User: The target is profilin from Euthyneura: MSAWDAYIQNMKTSGLHVCGIYGLEGSAWAQTPEIKASQQEIAAIVSGIHSQNFSNGVQIGGVRYTVIRYFSDTVTAKCRGAAKEEENYLVHAALAKTCIIIGGMCGPSERDTAKIVEDIRDYLVRSNF

The starting binder is a nanobody: EVQLLESGGGEVQPGGSLRLSCAASGFTFSLAIMHWYRQAPGKQREWVSTIADPRHTRYASSVKGRFTISRDNAKNTLYLQMSSLRAEDTAVYYCAKSKLTETRLSDDLYWGQGTLVTVKP

Predicted complex (target, then binder):
């Protein structure tokens, strides 16, 4: 167990169904097991944000997500083809200095996903991560 | 109640070394991001170093390569190994803990009382 597990728990308590914190090369610092993100998938998200290019979309846990919007340090994407409808997450990824924070939610509160992820990202940046 | 108690400060000549310790209680130490800050006479408190776990440490540019942050979770103790000390490192050094909880996110830190490090000119 590490300090990163406290941040995962905070995001889950705030309503995220899946979440993780990853180094910029894609290795997991901590995550919910349900996110099933591979190192390569996370590295591709980081690369997409850095290049401002998501022409190949976003893939997490082998599932493709349609990119809705992205900014200089974030991307938002939605899944509609999950095996279970409740796993059609809206995901948001936000870059910090040394890591990327990703979270997802499905349901009537899914619009809150970006705020929850970005609040943690901002806190970690202020903690120099 | 969160308690943070620094020790290990003292006088040292330039080029010397000191190891600071911070004894922690009142929280689950292994789950906390921990920091060192310092405050020189007449200056604002400034960030020195941060540790989440041994693989995730960060340093202010002024101390990188000279200071090493570490923790011993079995002893609930945070450390700062300082080497190649300079006169400008003279300060009161503070141990600090992030206030994150499962239900609350706060910018504030919990602070120790500080330990004085004096590097003689």
């Amino acid at each position: 167990m590490s300090a990163w597990d406290a941040y995962i728990q905070n995001m889950k308590t705030s309503g995220l169904h899946v979440c993780g914190i990853y180094g910029l090369e894609g290795s997991a610092w901590a995550q919910t097991p349900e996110i099933k993100a591979s190192q390569q998938e996370i590295a591709a998200i980081v690369s997409g944000i850095h290049s401002q290019n998501f022409s190949n979309g976003v893939q997490i846990g082998g599932v493709r997500y349609t990119v809705i919007r992205y900014f200089s340090d974030t991307v938002t994407a939605k899944c509609r083809g999950a095996a279970k409808e409740e796993e059609n997450y809206l995901v948001h990824a936000a870059l910090a200095k040394t890591c990327i924070i990703i979270g997802g939610m499905c349901g009537p509160s899914e619009r809150d996903t970006a705020k929850i992820v970005e609040d943690i990202r901002d806190y970690l940046v202020r903690s120099n991560f | 109640e969160v308690q943070l108690l620094e020790s290990g400060g003292g006088e040292v000549q330039p080029g010397g070394s000191l190891r600071l310790s911070c004894a922690a209680s009142g929280f689950t130490f292994s789950l906390a991001i921990m920091h060192w800050y310092r405050q020189a006479p007449g200056k604002q408190r400034e960030w020195v170093s941060t540790i989440a776990d041994p693989r995730h440490t960060r340093y202010a540019s002024s101390v990188k390569g000279r200071f090493t942050i570490s923790r011993d979770n079995a002893k609930n103790t945070l450390y700062l190994q300082m080497s190649s000390l300079r006169a400008e490192d003279t300060a009161v050094y503070y141990c600090a803990k992030s206030k994150l909880t499962e239900t609350r996110l706060s910018d504030d830190l919990y602070w120790g009382q500080g330990t004085l490090v004096t590097v003689k000119p």

Where does it sit?

Reply: It covers profilin's N-terminal and C-terminal helices and nearby residues, including the aromatic Trp4, Tyr7, Trp29, Tyr123 and Phe129. Numbering runs sequentially along each chain, with no antibody scheme. Every structure and outcome in this ranked series is computed, and none is measured.

User: Binder Ser98, in CDR3, rests against target Tyr123. Would S98D hurt how the nanobody sticks?

Reply: No, it is predicted to help. Asp98 stays against Tyr123 and adds a hydrogen bond to target Tyr7. The carboxylate probably reaches a tyrosine hydroxyl that serine is too short to engage. This candidate becomes the running best.

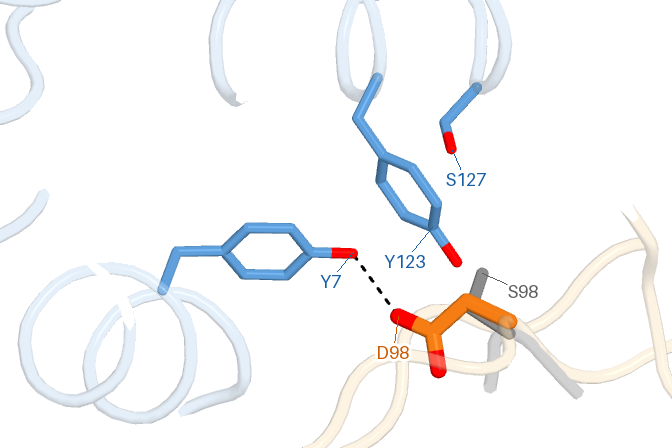
S98D is shown with the old side chain in gray, the new in orange, and target Tyr7, Tyr123 and Ser127 in blue. Throughout, dashed lines are the polar contacts of just the one model drawn; a bond that most other predictions lack is treated as absent in the text.

User: His56, in CDR2, hydrogen-bonds to target Trp4 and Trp29 and lies against them and Phe129. Is binding better or worse after H56I?

Reply: Far worse, by the prediction. The candidate has no reliable modelled placement, so its contacts cannot be read. Isoleucine lacks the flat ring and polar nitrogens that presumably suit these tryptophans.

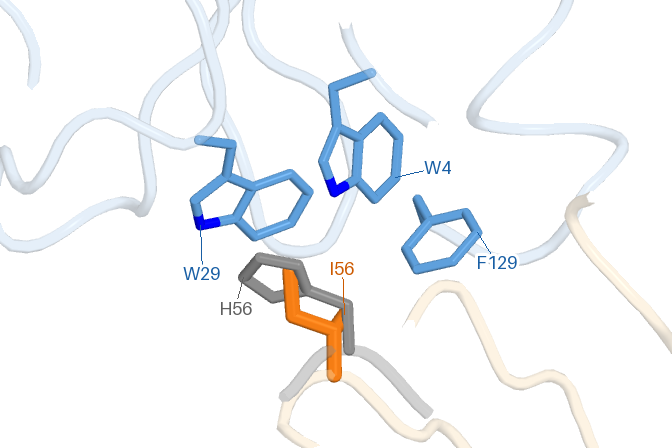
H56I is shown with target Trp4, Trp29 and Phe129.

User: Ala32, in CDR1, only grazes target Ala3. Does A32V make the binder less effective?

Reply: Yes, it is expected to bind less effectively. Val32 still only brushes Ala3, so the contacts don't explain the loss.

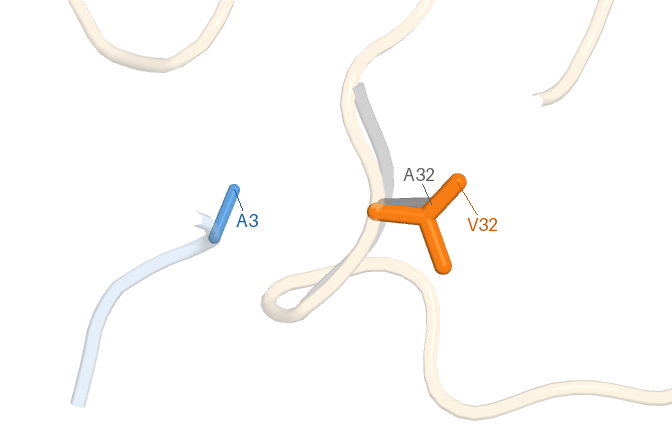
A32V appears beside target Ala3.

User: Ala52, in CDR2, nestles against target Trp4 and Phe129. Is A52S affinity-enhancing, affinity-reducing or affinity-neutral?

Reply: Strongly affinity-reducing, as computed. No trustworthy bound arrangement emerges. A hydroxyl beside these rings may have to shed its water without finding a hydrogen-bond partner.

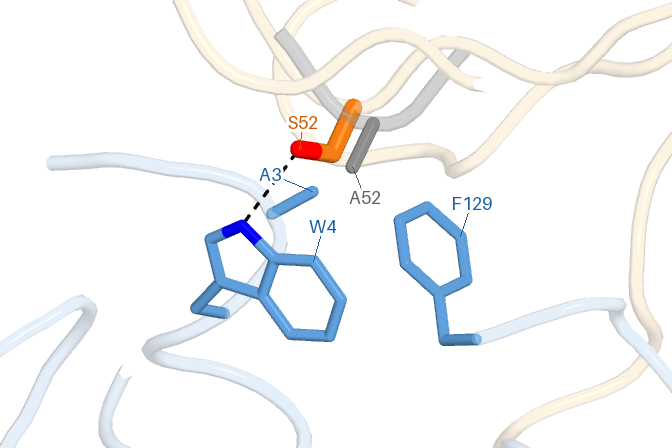
A52S is drawn with target Ala3, Trp4 and Phe129.

User: Thr50, also in CDR2, leans on target Phe129. Would T50Q bind any differently from the running best?

Reply: Yes, much more weakly in the prediction, which cannot place this candidate with confidence. Glutamine is longer and more polar than threonine, and may not fit beside the phenyl ring.

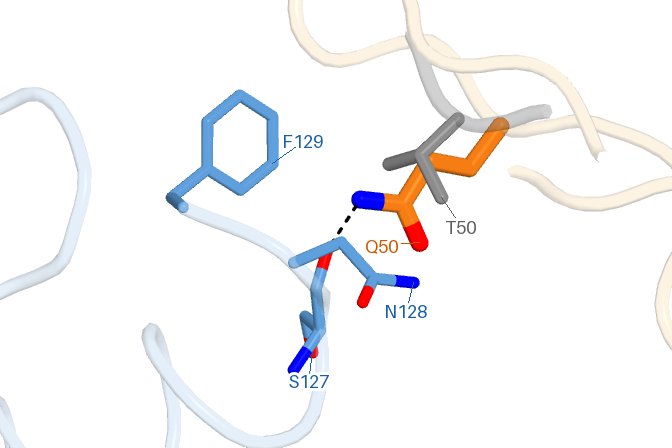
T50Q is shown with target Ser127, Asn128 and Phe129.

User: Back to binder His56, with its ring contacts and hydrogen bonds to the target's tryptophans. With H56N, is binding tightened or loosened?

Reply: Greatly loosened, by the look of the model. Asn56 still touches target Trp4, Trp29 and Phe129, but the hydrogen bonds vanish. Binder Ser30 also loses its backbone bond to target Ala3, and binder Ala52 parts from Phe129. Polarity alone seems insufficient without histidine's reach and shape.

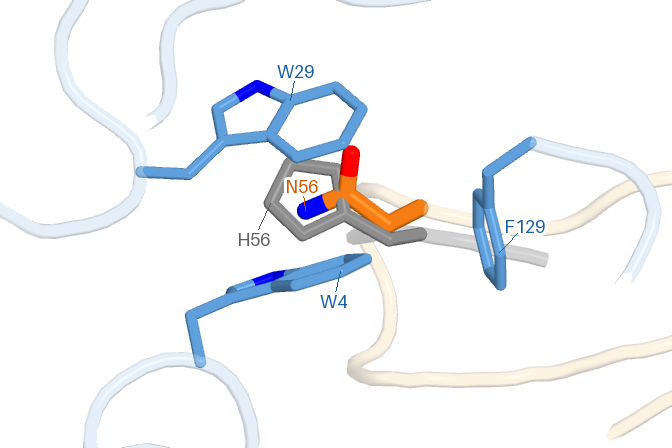
H56N appears with target Trp4, Trp29 and Phe129.

User: Would T50H, replacing the binder threonine that meets target Phe129, hurt binding?

Reply: Yes, it's predicted to hurt badly, and there is no dependable complex to inspect. Since glutamine and histidine are both larger than threonine, limited room is a plausible explanation.

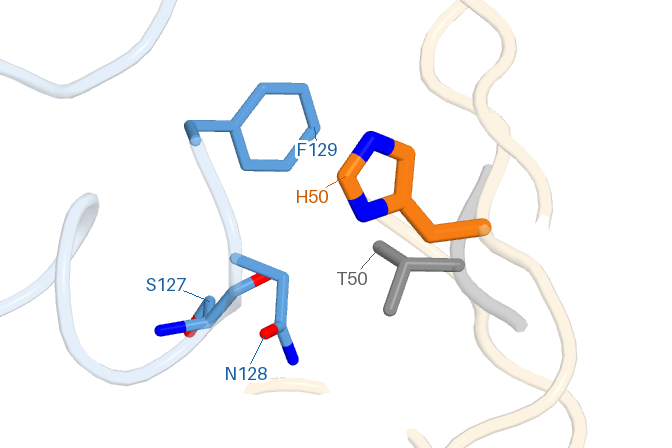
T50H is drawn with target Ser127, Asn128 and Phe129.

User: Arg58, in CDR2, lies along target Thr98, Asn128 and Phe129 and hydrogen-bonds to the Asn128 backbone. Would the binder do better or worse after R58L?

Reply: Much worse, as modelled. Leu58 keeps contact with Asn128 and Phe129 but loses Thr98 and the hydrogen bond. The backbone bond from binder Ser106 to target Tyr123 goes too. This patch appears to need arginine's length and hydrogen-donating tip, which leucine cannot supply.

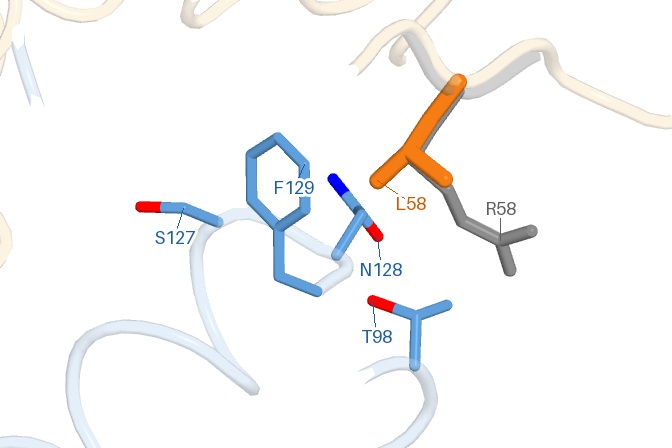
R58L is shown with target Thr98, Ser127, Asn128 and Phe129.

User: Leu105, in CDR3, presses on Asp119, Ile120 and Tyr123 of the target's C-terminal helix. Does L105H render the binder less effective?

Reply: Yes, predicted binding is weaker. His105 makes no lasting contact with the target. Binder Glu102 also leaves target Gln9, and binder Ser106 loses its backbone bond to Tyr123. Leucine's nonpolar side chain probably seats this stretch of loop on the helix in a way the more polar histidine cannot.

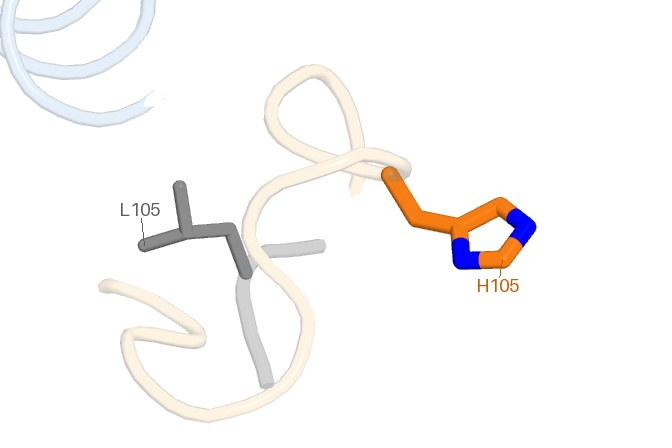
L105H is shown with the old binder laid onto the new pose and no target residue near enough to draw.

User: Ile33, in CDR1, touches target Trp4, Tyr7 and Phe129. How would you categorise the effect of I33M on affinity?

Reply: Affinity-enhancing, according to the prediction. Met33 meets the same aromatic residues, while binder Ala52 slips away from Phe129. The contacts alone don't explain the gain, though a flexible, unbranched chain may settle more comfortably among the rings. The running best now carries S98D and I33M.

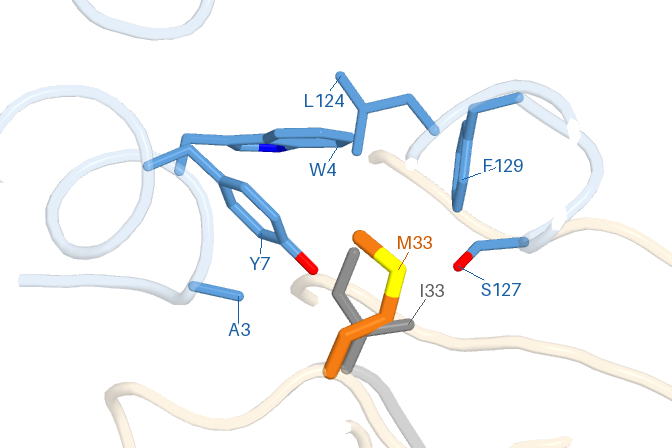
I33M appears with target Ala3, Trp4, Tyr7, Leu124, Ser127 and Phe129.

User: Binder His56 still bonds to target Trp4 and Trp29 and touches Phe129. Would H56E leave it binding any differently?

Reply: Yes, it is expected to bind far more weakly. Glu56 touches the tryptophans without hydrogen-bonding and loses Phe129. Binder Asp53 gives up its bond to Trp4, and binder Arg58 no longer lies against target Asn128. Taken with isoleucine and asparagine, this suggests that the site favors histidine's combination of ring shape and hydrogen bonding.

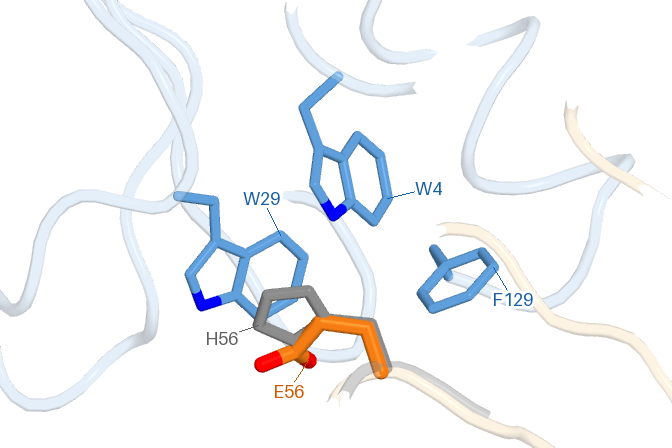
H56E is drawn with target Trp4, Trp29 and Phe129.

User: Binder Asp98 hydrogen-bonds to target Tyr7 and rests on Tyr123. Does D98E tighten or loosen binding?

Reply: Seemingly neither, in the model. Glu98 keeps those contacts and adds a hydrogen bond to Tyr123, while binder Leu100 loses touch with target Asn10. Either carboxylate appears to serve Tyr7, and the other changes may cancel. The running best keeps Asp98.

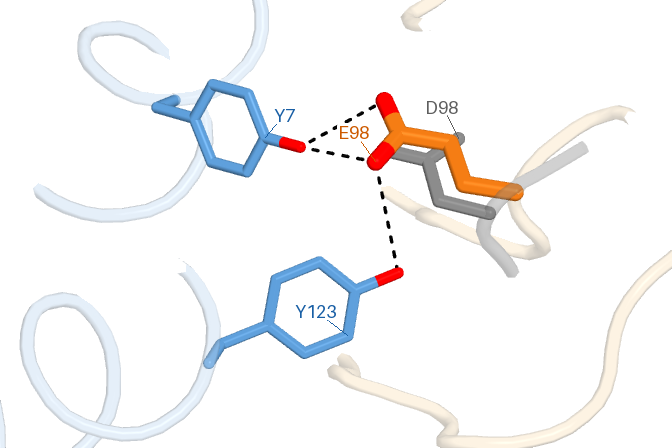
D98E is shown with target Tyr7 and Tyr123.

User: Would D98I, replacing that same partner of target Tyr7 and Tyr123, hurt the binder's hold?

Reply: Yes, a large loss is predicted. Ile98 still meets Tyr123 but cannot hydrogen-bond to Tyr7, and binder Leu100 again loses target Asn10. Glutamate tolerates that second loss, so the likelier cause is a branched, nonpolar group where Tyr7 favors a polar partner.

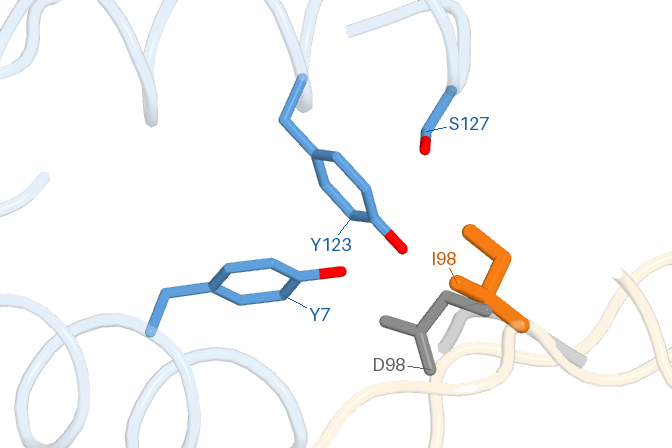
D98I appears with target Tyr7, Tyr123 and Ser127.

User: Binder Ala52 now rests only on target Trp4. Is binding better or worse after A52I?

Reply: Far worse, as computed. Ile52 reaches target Ala3, Trp4 and Phe129, but binder Met33 loses Trp4 and Phe129 and picks up target Ser127. The added bulk seems to push methionine off the rings, so a residue can gain contacts at its neighbor's expense. Together with serine, this points to a small, nonpolar side chain here.

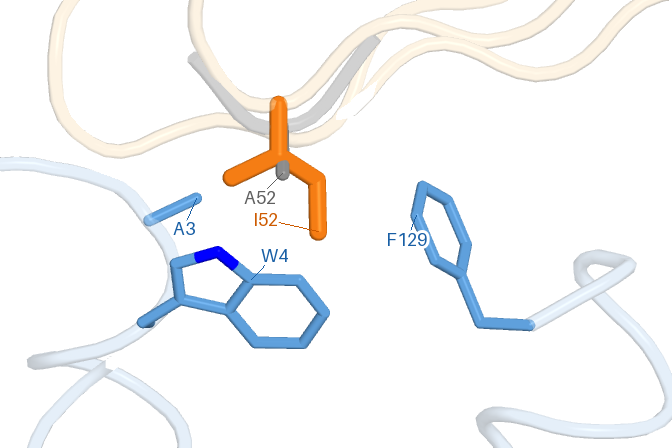
A52I is drawn with target Ala3, Trp4 and Phe129.

User: Lys99, in CDR3, hydrogen-bonds to target Tyr123 through its backbone. Does K99G make the binder less effective?

Reply: No, it is predicted to bind more effectively. Gly99 keeps the backbone bond. Binder Glu102 now touches and hydrogen-bonds to target Thr13, while binder Asp98 comes off Tyr123. Glycine's backbone freedom may let the loop settle further along the target's N-terminal helix. This mutation joins S98D and I33M in the running best.

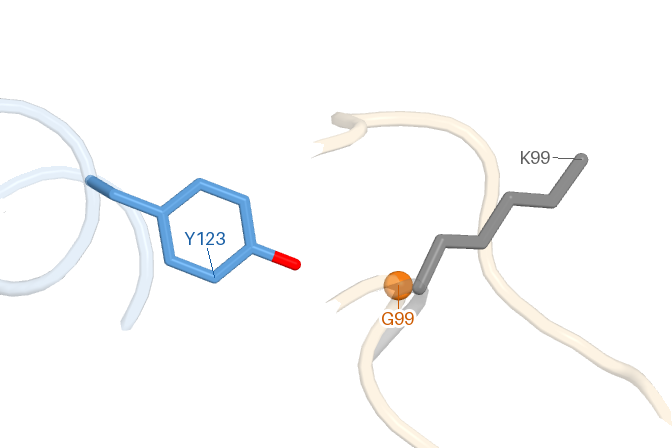
K99G is shown beside target Tyr123.

User: Ser30, in CDR1, bonds backbone to backbone with target Ala3. Is S30V enhancing, reducing or neutral for affinity?

Reply: Affinity-neutral, as modelled. Val30 preserves the bond and adds contact with target Met1, to no clear benefit. A backbone interaction probably depends little on this side chain. Ser30 stays.

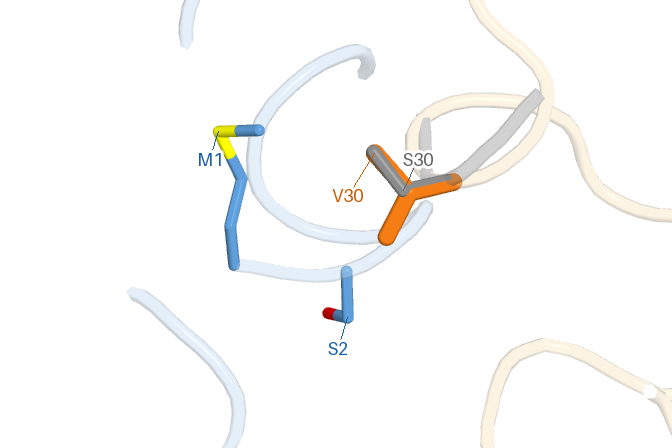
S30V appears with target Met1 and Ser2.

User: Ser106, in CDR3, makes a backbone hydrogen bond to target Tyr123. Would S106G bind any differently from the running best?

Reply: No, essentially no differently in the prediction. Gly106 retains the bond, and binder Leu100 gains a backbone bond to Tyr123. The serine hydroxyl looks dispensable, but the mutation is not carried forward.

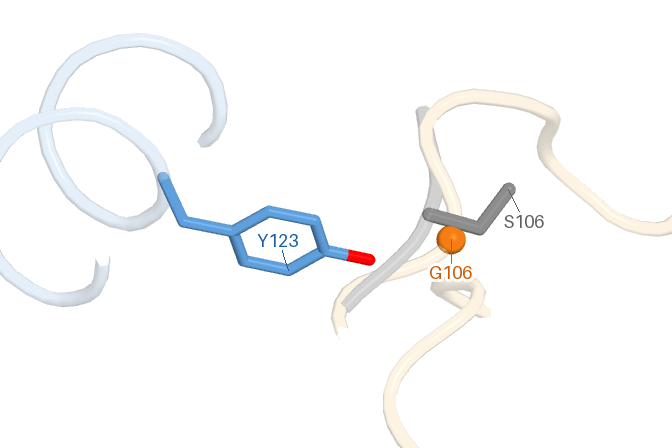
S106G is drawn beside target Tyr123.

User: Glu102, in CDR3, touches target Gln9 and Thr13, hydrogen-bonds to Thr13, and bonds through its backbone to target Asn10. With E102A, is binding tightened or loosened?

Reply: Neither, by the look of the prediction, although Ala102 only skims those residues. Their polar contacts may be worth little more than contacts with water. That also cautions against crediting the Thr13 bond for the gain from K99G. The running best keeps Glu102.

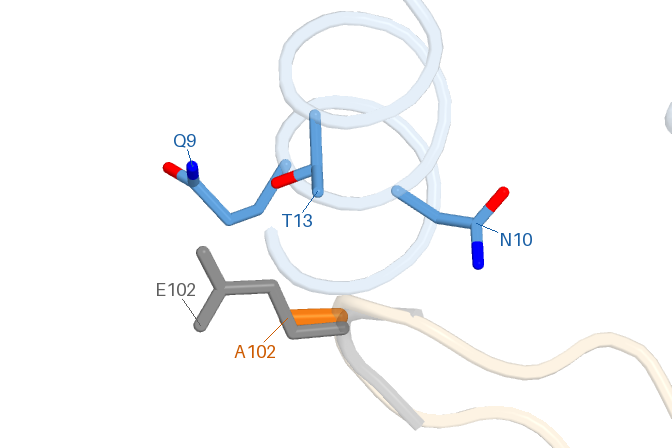
E102A is shown with target Gln9, Asn10 and Thr13.

User: Which candidate is best overall?

Reply: The one combining I33M, S98D and K99G. It is predicted to bind far better than the start, and its interface is modelled with confidence.

Its sequence is: EVQLLESGGGEVQPGGSLRLSCAASGFTFSLAMMHWYRQAPGKQREWVSTIADPRHTRYASSVKGRFTISRDNAKNTLYLQMSSLRAEDTAVYYCAKDGLTETRLSDDLYWGQGTLVTVKP

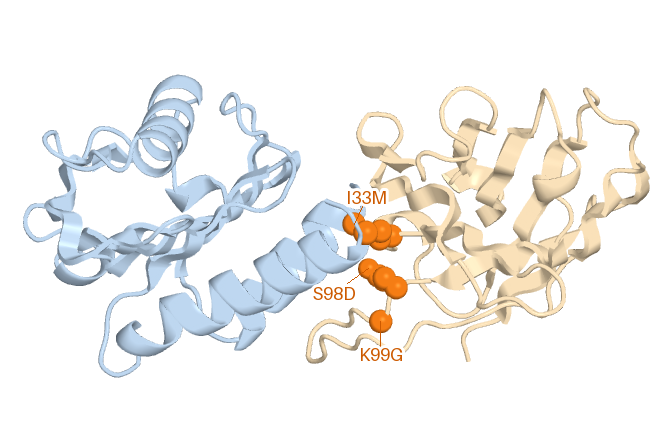
The whole final complex is shown with the target pale blue, the binder pale orange, and the side chains that differ from the start as orange spheres.

User: What does this target want from a binder?

Reply: The predictions favor a close fit around target Trp4, Tyr7, Trp29 and Phe129. On the binder, that means a flexible, nonpolar methionine at 33, a compact threonine at 50, a small alanine at 52 and a hydrogen-bonding histidine at 56. An arginine at 58 reaches the backbone of target Asn128.

In CDR3, they favor a carboxylate at 98 for target Tyr7, glycine at 99, and a nonpolar leucine at 105 against the C-terminal helix. Binder positions 30, 102 and 106 tolerate the mutations tried.

They weigh against extra bulk at binder positions 32, 50 and 52, a hydroxyl at 52, a polar ring at 105, nonpolar replacements at 58 and 98, and giving up the histidine at 56.